A single tryptophan stood out among the phenylalanines, tyrosines and acidic residues of the binding site on this target, an HTH cro/C1-type domain-containing protein from Clostridium. The starting design was a 94-residue minibinder that met the site mainly through its third and fourth helices.

Target sequence: MNDLECSEFCKIIKCMKKTLWLWEFDRIIPHPNSIKKICDNFNVKLEYFDYYYKWYFSDYEKAFLKWKNKNNFSYEECALILNTYASTLSSFVHKKYKPSYEFYMKLKENGIIQN

Starting binder: PPPLSPEARDLIRELARLYSEQPSPAIRSILRELIEAMAAGGDPDEVMEIAAELRRAVEEARIDPSTRRFFRRILFRIMFYLAALMLRRRRRRR

This is the structural model for those sequences.
Amino acid sequence: MNDLECSEFCKIIKCMKKTLWLWEFDRIIPHPNSIKKICDNFNVKLEYFDYYYKWYFSDYEKAFLKWKNKNNFSYEECALILNTYASTLSSFVHKKYKPSYEFYMKLKENGIIQN
Amino acid sequence: PPPLSPEARDLIRELARLYSEQPSPAIRSILRELIEAMAAGGDPDEVMEIAAELRRAVEEARIDPSTRRFFRRILFRIMFYLAALMLRRRRRRR
Repeated sequence: MNDLECSEFCKIIKCMKKTLWLWEFDRIIPHPNSIKKICDNFNVKLEYFDYYYKWYFSDYEKAFLKWKNKNNFSYEECALILNTYASTLSSFVHKKYKPSYEFYMKLKENGIIQN
Repeated sequence: PPPLSPEARDLIRELARLYSEQPSPAIRSILRELIEAMAAGGDPDEVMEIAAELRRAVEEARIDPSTRRFFRRILFRIMFYLAALMLRRRRRRR
């Protein structure tokens, strides 16, 4: 992209030009909302960069709940397996906050999320 | 044949370098397909689909972290190139 096109792109997705550089050189992980804006404006699939983004905008709690119920685990047992707190899992299921990439990776590495 | 933009030429050069460095036949095949699609004046949907195939192949190959980071950088450059094409198309409608 030339400088004019970079400015237009950043205006459309509401980011700074510096942010594009940070993404390209892997200094930061793009926020899912930024990826969503790119997808909506430029016909890019949510999973183009990472399956995390497709999962983030899905009913993301379902895979965890299916795994928990299949194994008949309590929240405390899930927290031990995932090396986290039961309160964190409860907040995640009740959507008090959006899941981080690190939390997604915990679920993926334990086989809870499939590509 | 239509002339390639400077951006497309630079990206093809980088893809060709990666092609020469890759031992994986699967990744080499996808890189060649991607280079050919871009050199032919590449339909954005076709180029994007081949690039998504590249991402999946790189993940399955379980290559080292620095090489994976470099492929991620290439995915951003492809997306920026295609976004520029789409912005130019919007201008021509005026």

All structures and binding outcomes here were computed, and none was measured in an experiment. Each design added mutations to the baseline, the best binder up to that point, and was compared with it.

## Design 1: Arg72Asn and Phe80Trp

With Arg72Asn and Phe80Trp adopted, the binder was predicted to hold the target far more loosely, and neither was kept. Arg72 had only grazed the target, whereas Phe80, on helix 4, had rested against target Met1, Phe9 and Leu20. A larger indole may not have fitted there, but the variant had no reliable pose in which to check.

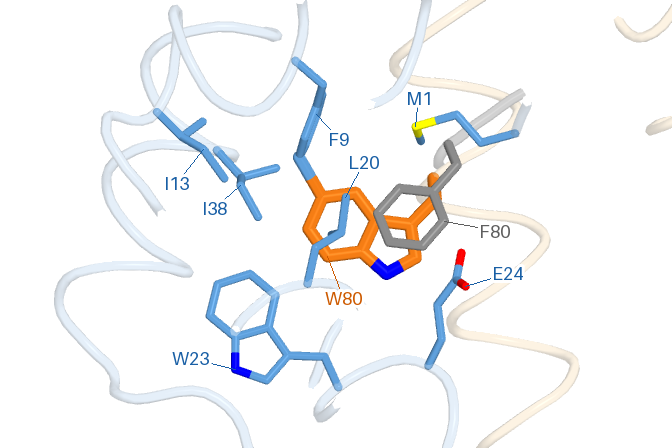
Phe80Trp near target Met1, Phe9, Leu20 and Trp23, with the old side chain gray, the new one orange and target residues blue. Each close-up shows one of several predicted models, with close polar atoms joined by dashes; the text counts only contacts that most of the models share.

## Design 2: Ala52Gly and Glu60Gln

For the Ala52Gly and Glu60Gln variant, the modelled interface bound better, making it the baseline. Both mutations lay in helix 3. Position 52 brushed target Tyr48 before and after, and position 60 had no lasting contact in either form. Removing a negative charge may have suited the acidic site, but the contacts did not explain the gain.

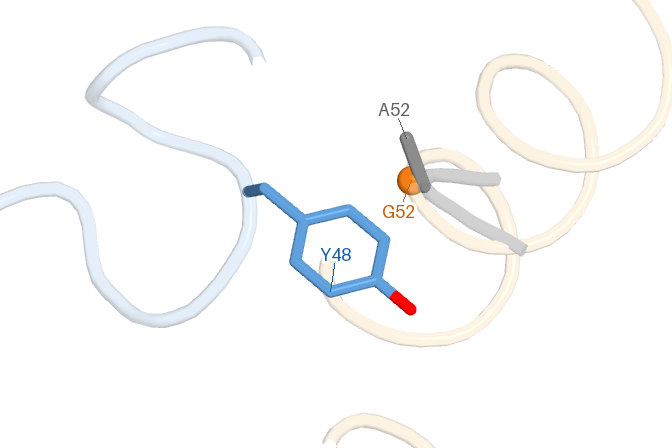
Ala52Gly beside target Tyr48.

## Design 3: Met48Ile and Ala84Lys

The variant carrying Met48Ile and Ala84Lys was predicted to associate much less readily than the baseline and was set aside. Ile48 lay against target Val44 and Tyr48, as methionine had, while position 84 traded target Met1 for Glu5. Binder Met79 and Leu87 gained nonpolar contacts, but binder Arg55 lost its hydrogen bond to the target Tyr48 backbone and its packing with Phe49. That weakened hold may have contributed, though neither mutation could be singled out.

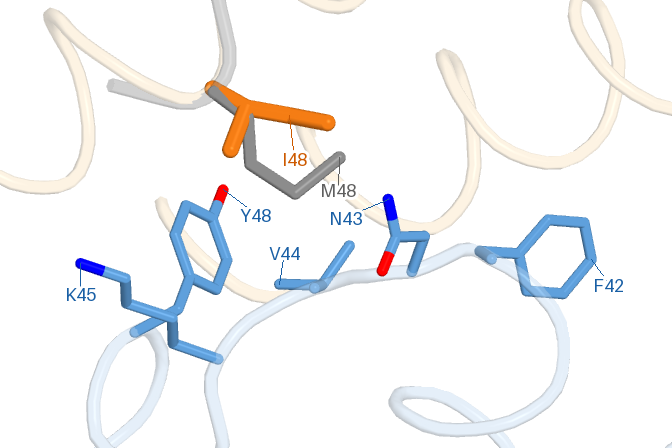
Met48Ile near target Phe42, Val44 and Tyr48.

## Design 4: Glu59Ile and Ala83Gly

Given Glu59Ile and Ala83Gly, computed binding dropped sharply, and the baseline stood. No dependable pose emerged. Glu59, on helix 3, had hydrogen-bonded to target Asn115 while sitting near the like charge of Asp50. Ala83, on helix 4, had touched target Phe9 and Phe42. Isoleucine could not make that hydrogen bond, and glycine removed a methyl group and tends to loosen helices, so either could have hurt.

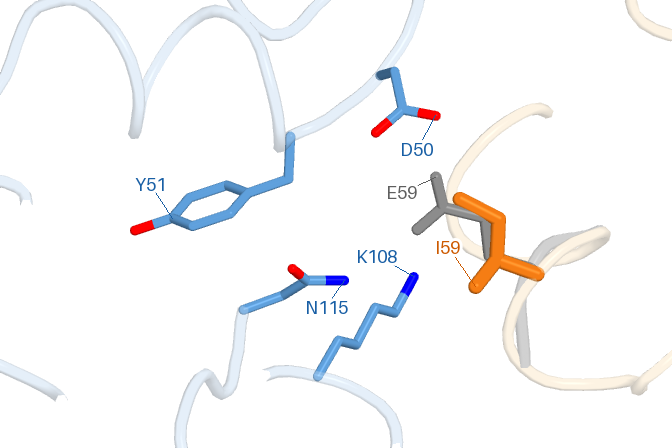
Glu59Ile, laid onto the baseline pose, near target Asp50, Lys108 and Asn115.

## Design 5: Phe76Met and Met79Ile

Once Phe76Met and Met79Ile were in place, the model had the binder gripping far more loosely, so the pair was discarded. On helix 4, Met76 kept target Trp23 and Phe49 but lost Glu24 and Pro30. Ile79 kept target Tyr48 and Phe49 and picked up Val44, but no longer reached Phe9 or Ile38. The shorter, branched side chain plausibly left that hydrophobic patch underfilled. A new salt bridge from binder Arg77 to target Glu24 did not appear to compensate.

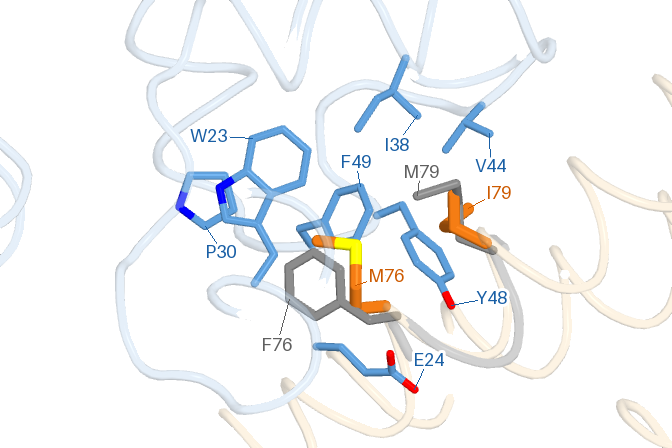
Met79Ile and Phe76Met among target Trp23, Pro30, Ile38, Tyr48 and Phe49.

## Design 6: Phe80Gln and Ala83Gln

For Phe80Gln with Ala83Gln, the interface was predicted to bind far worse, and neither mutation went forward. The original residues had together covered target Met1, Phe9, Leu20 and Phe42. Burying polar amides on such a greasy surface would cost them their hydrogen bonds to water. This was a likely cause, although the variant could not be placed with confidence.

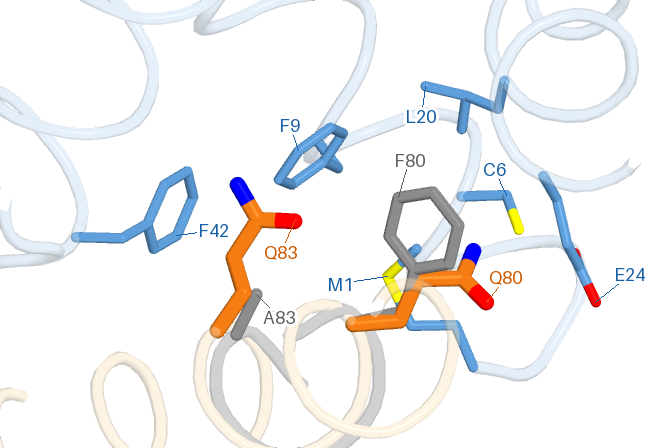
Phe80Gln and Ala83Gln, laid onto the baseline pose, near target Phe9, Leu20 and Phe42.

## Design 7: Phe76Met and Ala83Leu

With Phe76Met and Ala83Leu, the binder was expected to associate more readily, and it became the baseline. Leu83 retained target Phe9 and Phe42 and extended to Ile38, suggesting that it filled space alanine had left empty. Met76 held target Pro30 and Phe49, exchanging Trp23 and Glu24 for Asp26. On helix 3, binder Glu49 came to rest on target Tyr48, and Arg55 switched a hydrogen bond from the backbone of target Glu47 to that of Phe49. Since Phe76Met had also featured in design 5, leucine was the likelier contributor, though it was not tested alone.

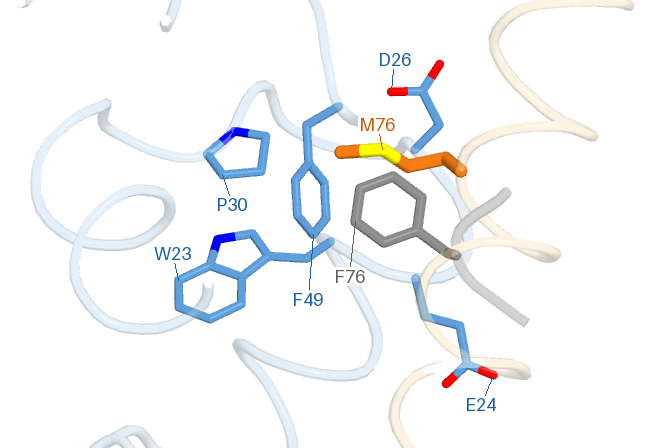
Phe76Met near target Trp23, Glu24, Asp26, Pro30 and Phe49.

## Design 8: Glu49Asp and Ala84Lys

Predicted binding fell with Glu49Asp and Ala84Lys, leaving the baseline unchanged. The shorter Asp49 hydrogen-bonded to target Tyr48 instead of packing against it. Lys84 left target Met1 and Glu5 for Phe9 and a salt bridge with Glu24, while binder Phe80 lost touch with Met1. The new polar bonds, which compete with water, may have been worth less than the packing given up.

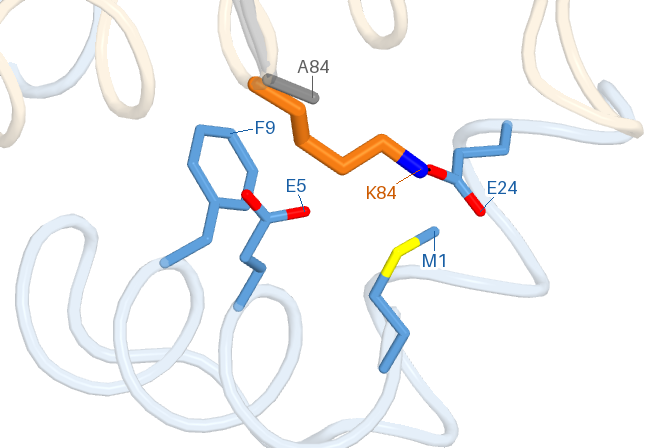
Ala84Lys near target Met1, Glu5, Phe9 and Glu24.

## Design 9: Glu7Met and Glu59Leu

After Glu7Met and Glu59Leu were introduced, the modelled binder held the target more loosely and was not retained. Glu7, on helix 1, had hydrogen-bonded to the target Met1 backbone, and methionine merely leaned on that residue. Leu59 touched target Lys108 but gave up the salt bridge to it and the hydrogen bond to Asn115. These polar links apparently mattered more than relieving repulsion from target Glu24 and Asp50.

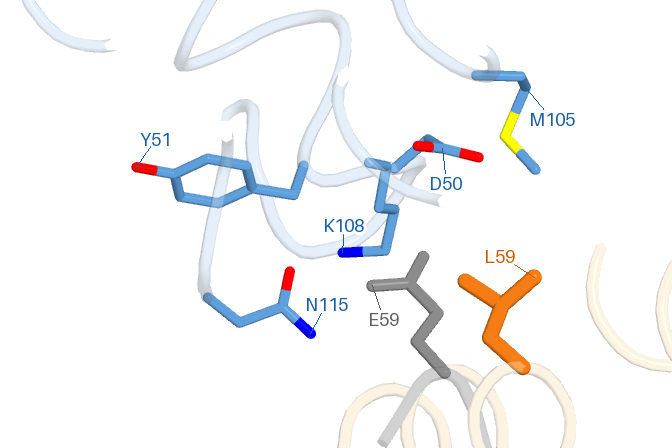
Glu59Leu near target Asp50, Lys108 and Asn115.

## Design 10: Arg77Tyr and Leu83Trp

The interface of the Arg77Tyr and Leu83Trp variant bound far worse in the prediction, and both mutations were dropped. Arg77, on helix 4, had lain against target Phe25, and Leu83 had fitted among target Phe9, Ile38 and Phe42. Tryptophan may have overfilled that space, and tyrosine removed a positive charge near acidic residues. Without a trustworthy pose, both explanations remained conjecture.

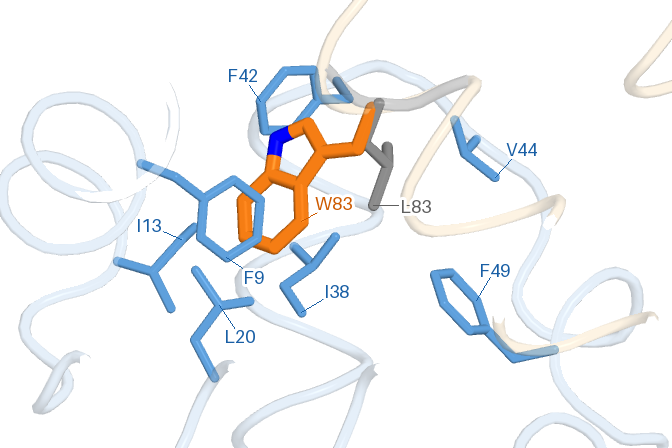
Leu83Trp, laid onto the baseline pose, among target Phe9, Ile38, Phe42 and Phe49.

## Design 11: Glu49Gln and Glu59Arg

The Glu49Gln and Glu59Arg variant was computed to associate much less readily and did not replace the baseline. The binder shifted on the target. Gln49 came away from target Tyr48, Arg59 only skimmed Asn115, and binder Glu7 lost its hydrogen bond to target Met1. Reversing the charge at position 59 broke the salt bridge to target Lys108, perhaps releasing an anchor for helix 3.

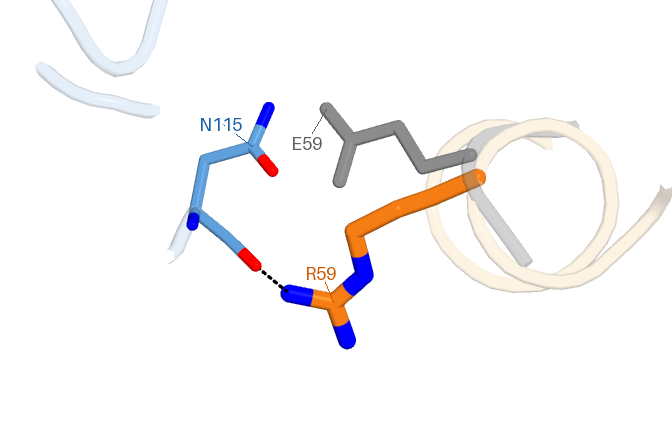
Glu59Arg near target Asn115, with the old binder laid onto the new pose.

## Design 12: Arg55Met and Arg88Lys

Given Arg55Met and Arg88Lys, predicted binding stayed about level, so the baseline was kept. Met55 could not reproduce arginine's hydrogen bonds to the backbone of target Tyr48 and Phe49, and scarcely met Phe49. Lys88, late in helix 4, lost the salt bridge to target Glu5. Binder Glu59 gained packing with target Lys108. The lost bonds seemed dispensable, which weakened the case for blaming Arg55 in design 3.

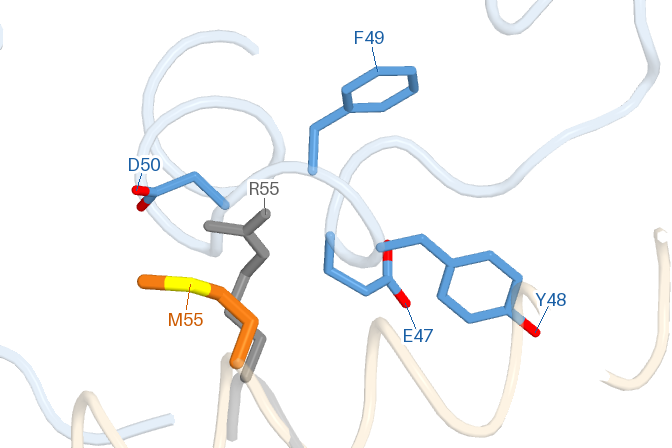
Arg55Met near target Glu47, Tyr48, Phe49 and Asp50.

## Design 13: Arg55Leu and Arg91Tyr

With Arg55Leu and Arg91Tyr adopted, the binder was predicted to bind far more loosely and was rejected. It had no credible pose. Leucine could not make Arg55's hydrogen bonds to the target backbone, but methionine had been tolerated without them. Suspicion therefore fell on leucine's branched shape or on the loss of the salt bridge between Arg91, near the binder's C-terminus, and target Glu8.

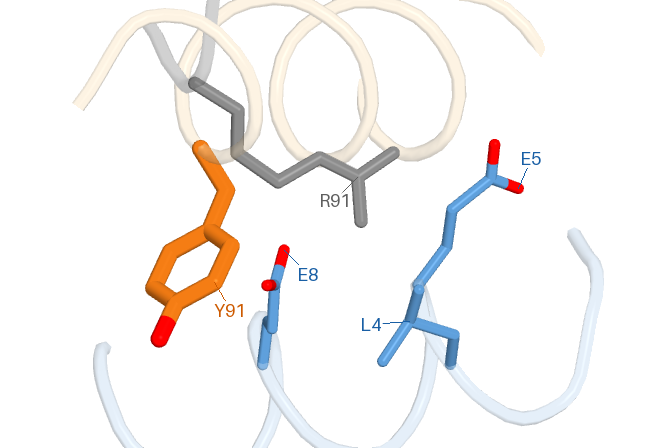
Arg91Tyr, laid onto the baseline pose, near target Leu4, Glu5 and Glu8.

## Design 14: Met48Ile and Ile74Leu

For the Met48Ile and Ile74Leu variant, the computed interface bound better, and it took over as the baseline. Position 48 still sat against target Val44 and Tyr48, and position 74 made no persistent target contact before or after. The contacts offered no explanation, though leucine's greater helix preference may have steadied helix 4. Met48Ile had fared very differently in design 3, with another partner and an earlier baseline.

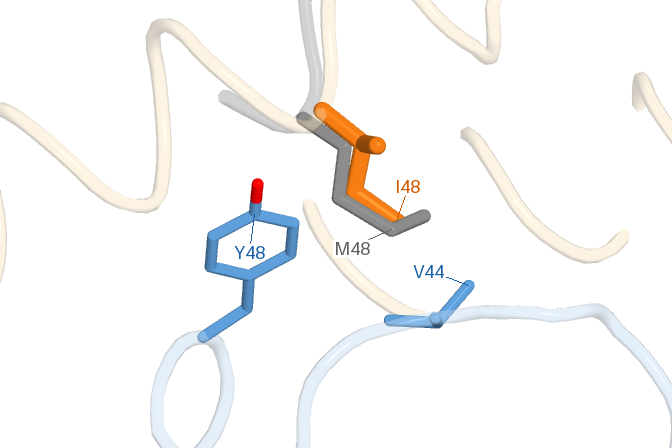
Met48Ile against target Val44 and Tyr48.

## Design 15: Arg56His and Ala84Lys

With Arg56His and Ala84Lys, the binder was expected to associate about as readily as the baseline, which remained. His56, on helix 3, settled against target Asn115, which arginine had only brushed. Lys84 touched target Met1, as alanine had. Binder Arg77 gained a backbone hydrogen bond with target Glu24, but binder Glu7 and Phe80 lost their links to Met1, and Leu87 left target Phe42. Gains and losses may have cancelled.

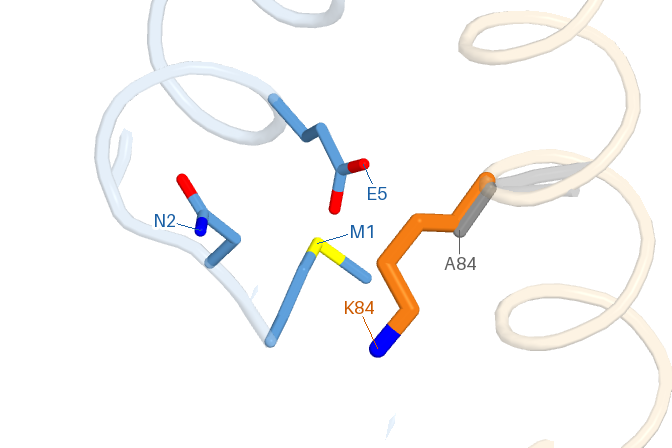
Ala84Lys near target Met1, Asn2 and Glu5.

## Design 16: Ala84Lys and Arg88Lys

Modelled binding held roughly level given Ala84Lys and Arg88Lys, and neither was carried forward. Lys84 kept target Met1, reached Glu5 and formed a salt bridge with Glu24. Lys88 still touched target Glu5 but lacked arginine's salt bridge, and binder Phe80 again lost target Met1. In effect, one ion pair seemed to have been traded for another.

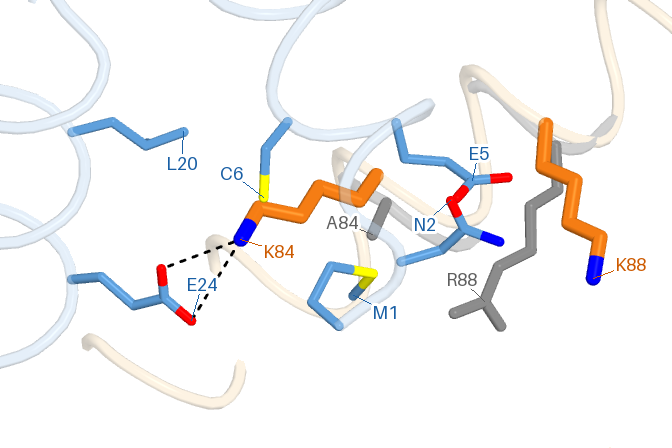
Ala84Lys and Arg88Lys near target Met1, Glu5 and Glu24.

## What the predictions favored

Design 14 was the best overall, combining Met48Ile, Ala52Gly, Glu60Gln, Ile74Leu, Phe76Met and Ala83Leu. It was predicted to bind far better than the starting design, with a confidently modelled interface.

Final binder: PPPLSPEARDLIRELARLYSEQPSPAIRSILRELIEAMAAGGDPDEVIEIAGELRRAVEQARIDPSTRRFFRRLLMRIMFYLLALMLRRRRRRR

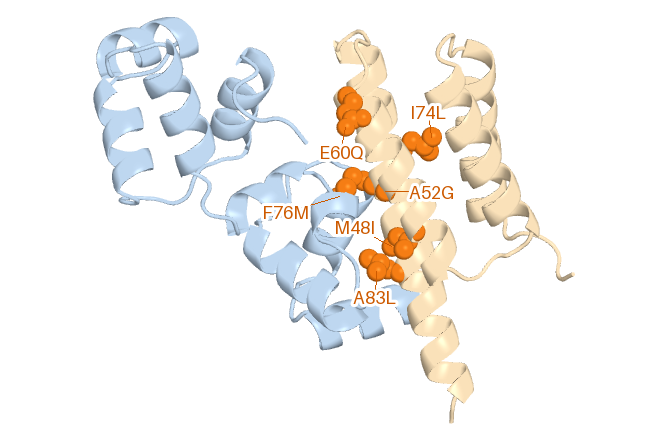
The final complex, with the target pale blue, the binder pale orange and side chains that differ from the start as orange spheres.

The predictions favored a closely fitted nonpolar face on helix 4. Binder Phe80 was central, meeting target Met1, Phe9, Leu20, Trp23, Glu24, Ile38 and Phe49. Beside it, position 83 suited a medium aliphatic side chain, leucine, against target Phe9, Ile38 and Phe42. Binder Met76 and Met79 covered target Phe49, Met86 and Leu87 covered Phe42, and Ile48 on helix 3 covered Val44 and Tyr48.

Around this core, the predictions favored keeping binder Glu7 toward target Met1, Glu49 against Tyr48, Glu59 toward Lys108 and Asn115, and arginines facing the acidic rim. Binder positions 55 and 88 tolerated methionine and lysine, respectively, while no design with Lys84 improved on its baseline.

Because mutations came in pairs, each warning was an inference. The changes to avoid appeared to be tryptophan or glutamine at binder positions 80 and 83, glycine at 83, isoleucine at 79, tyrosine in place of Arg77 or Arg91, and a nonpolar or positive side chain at 59.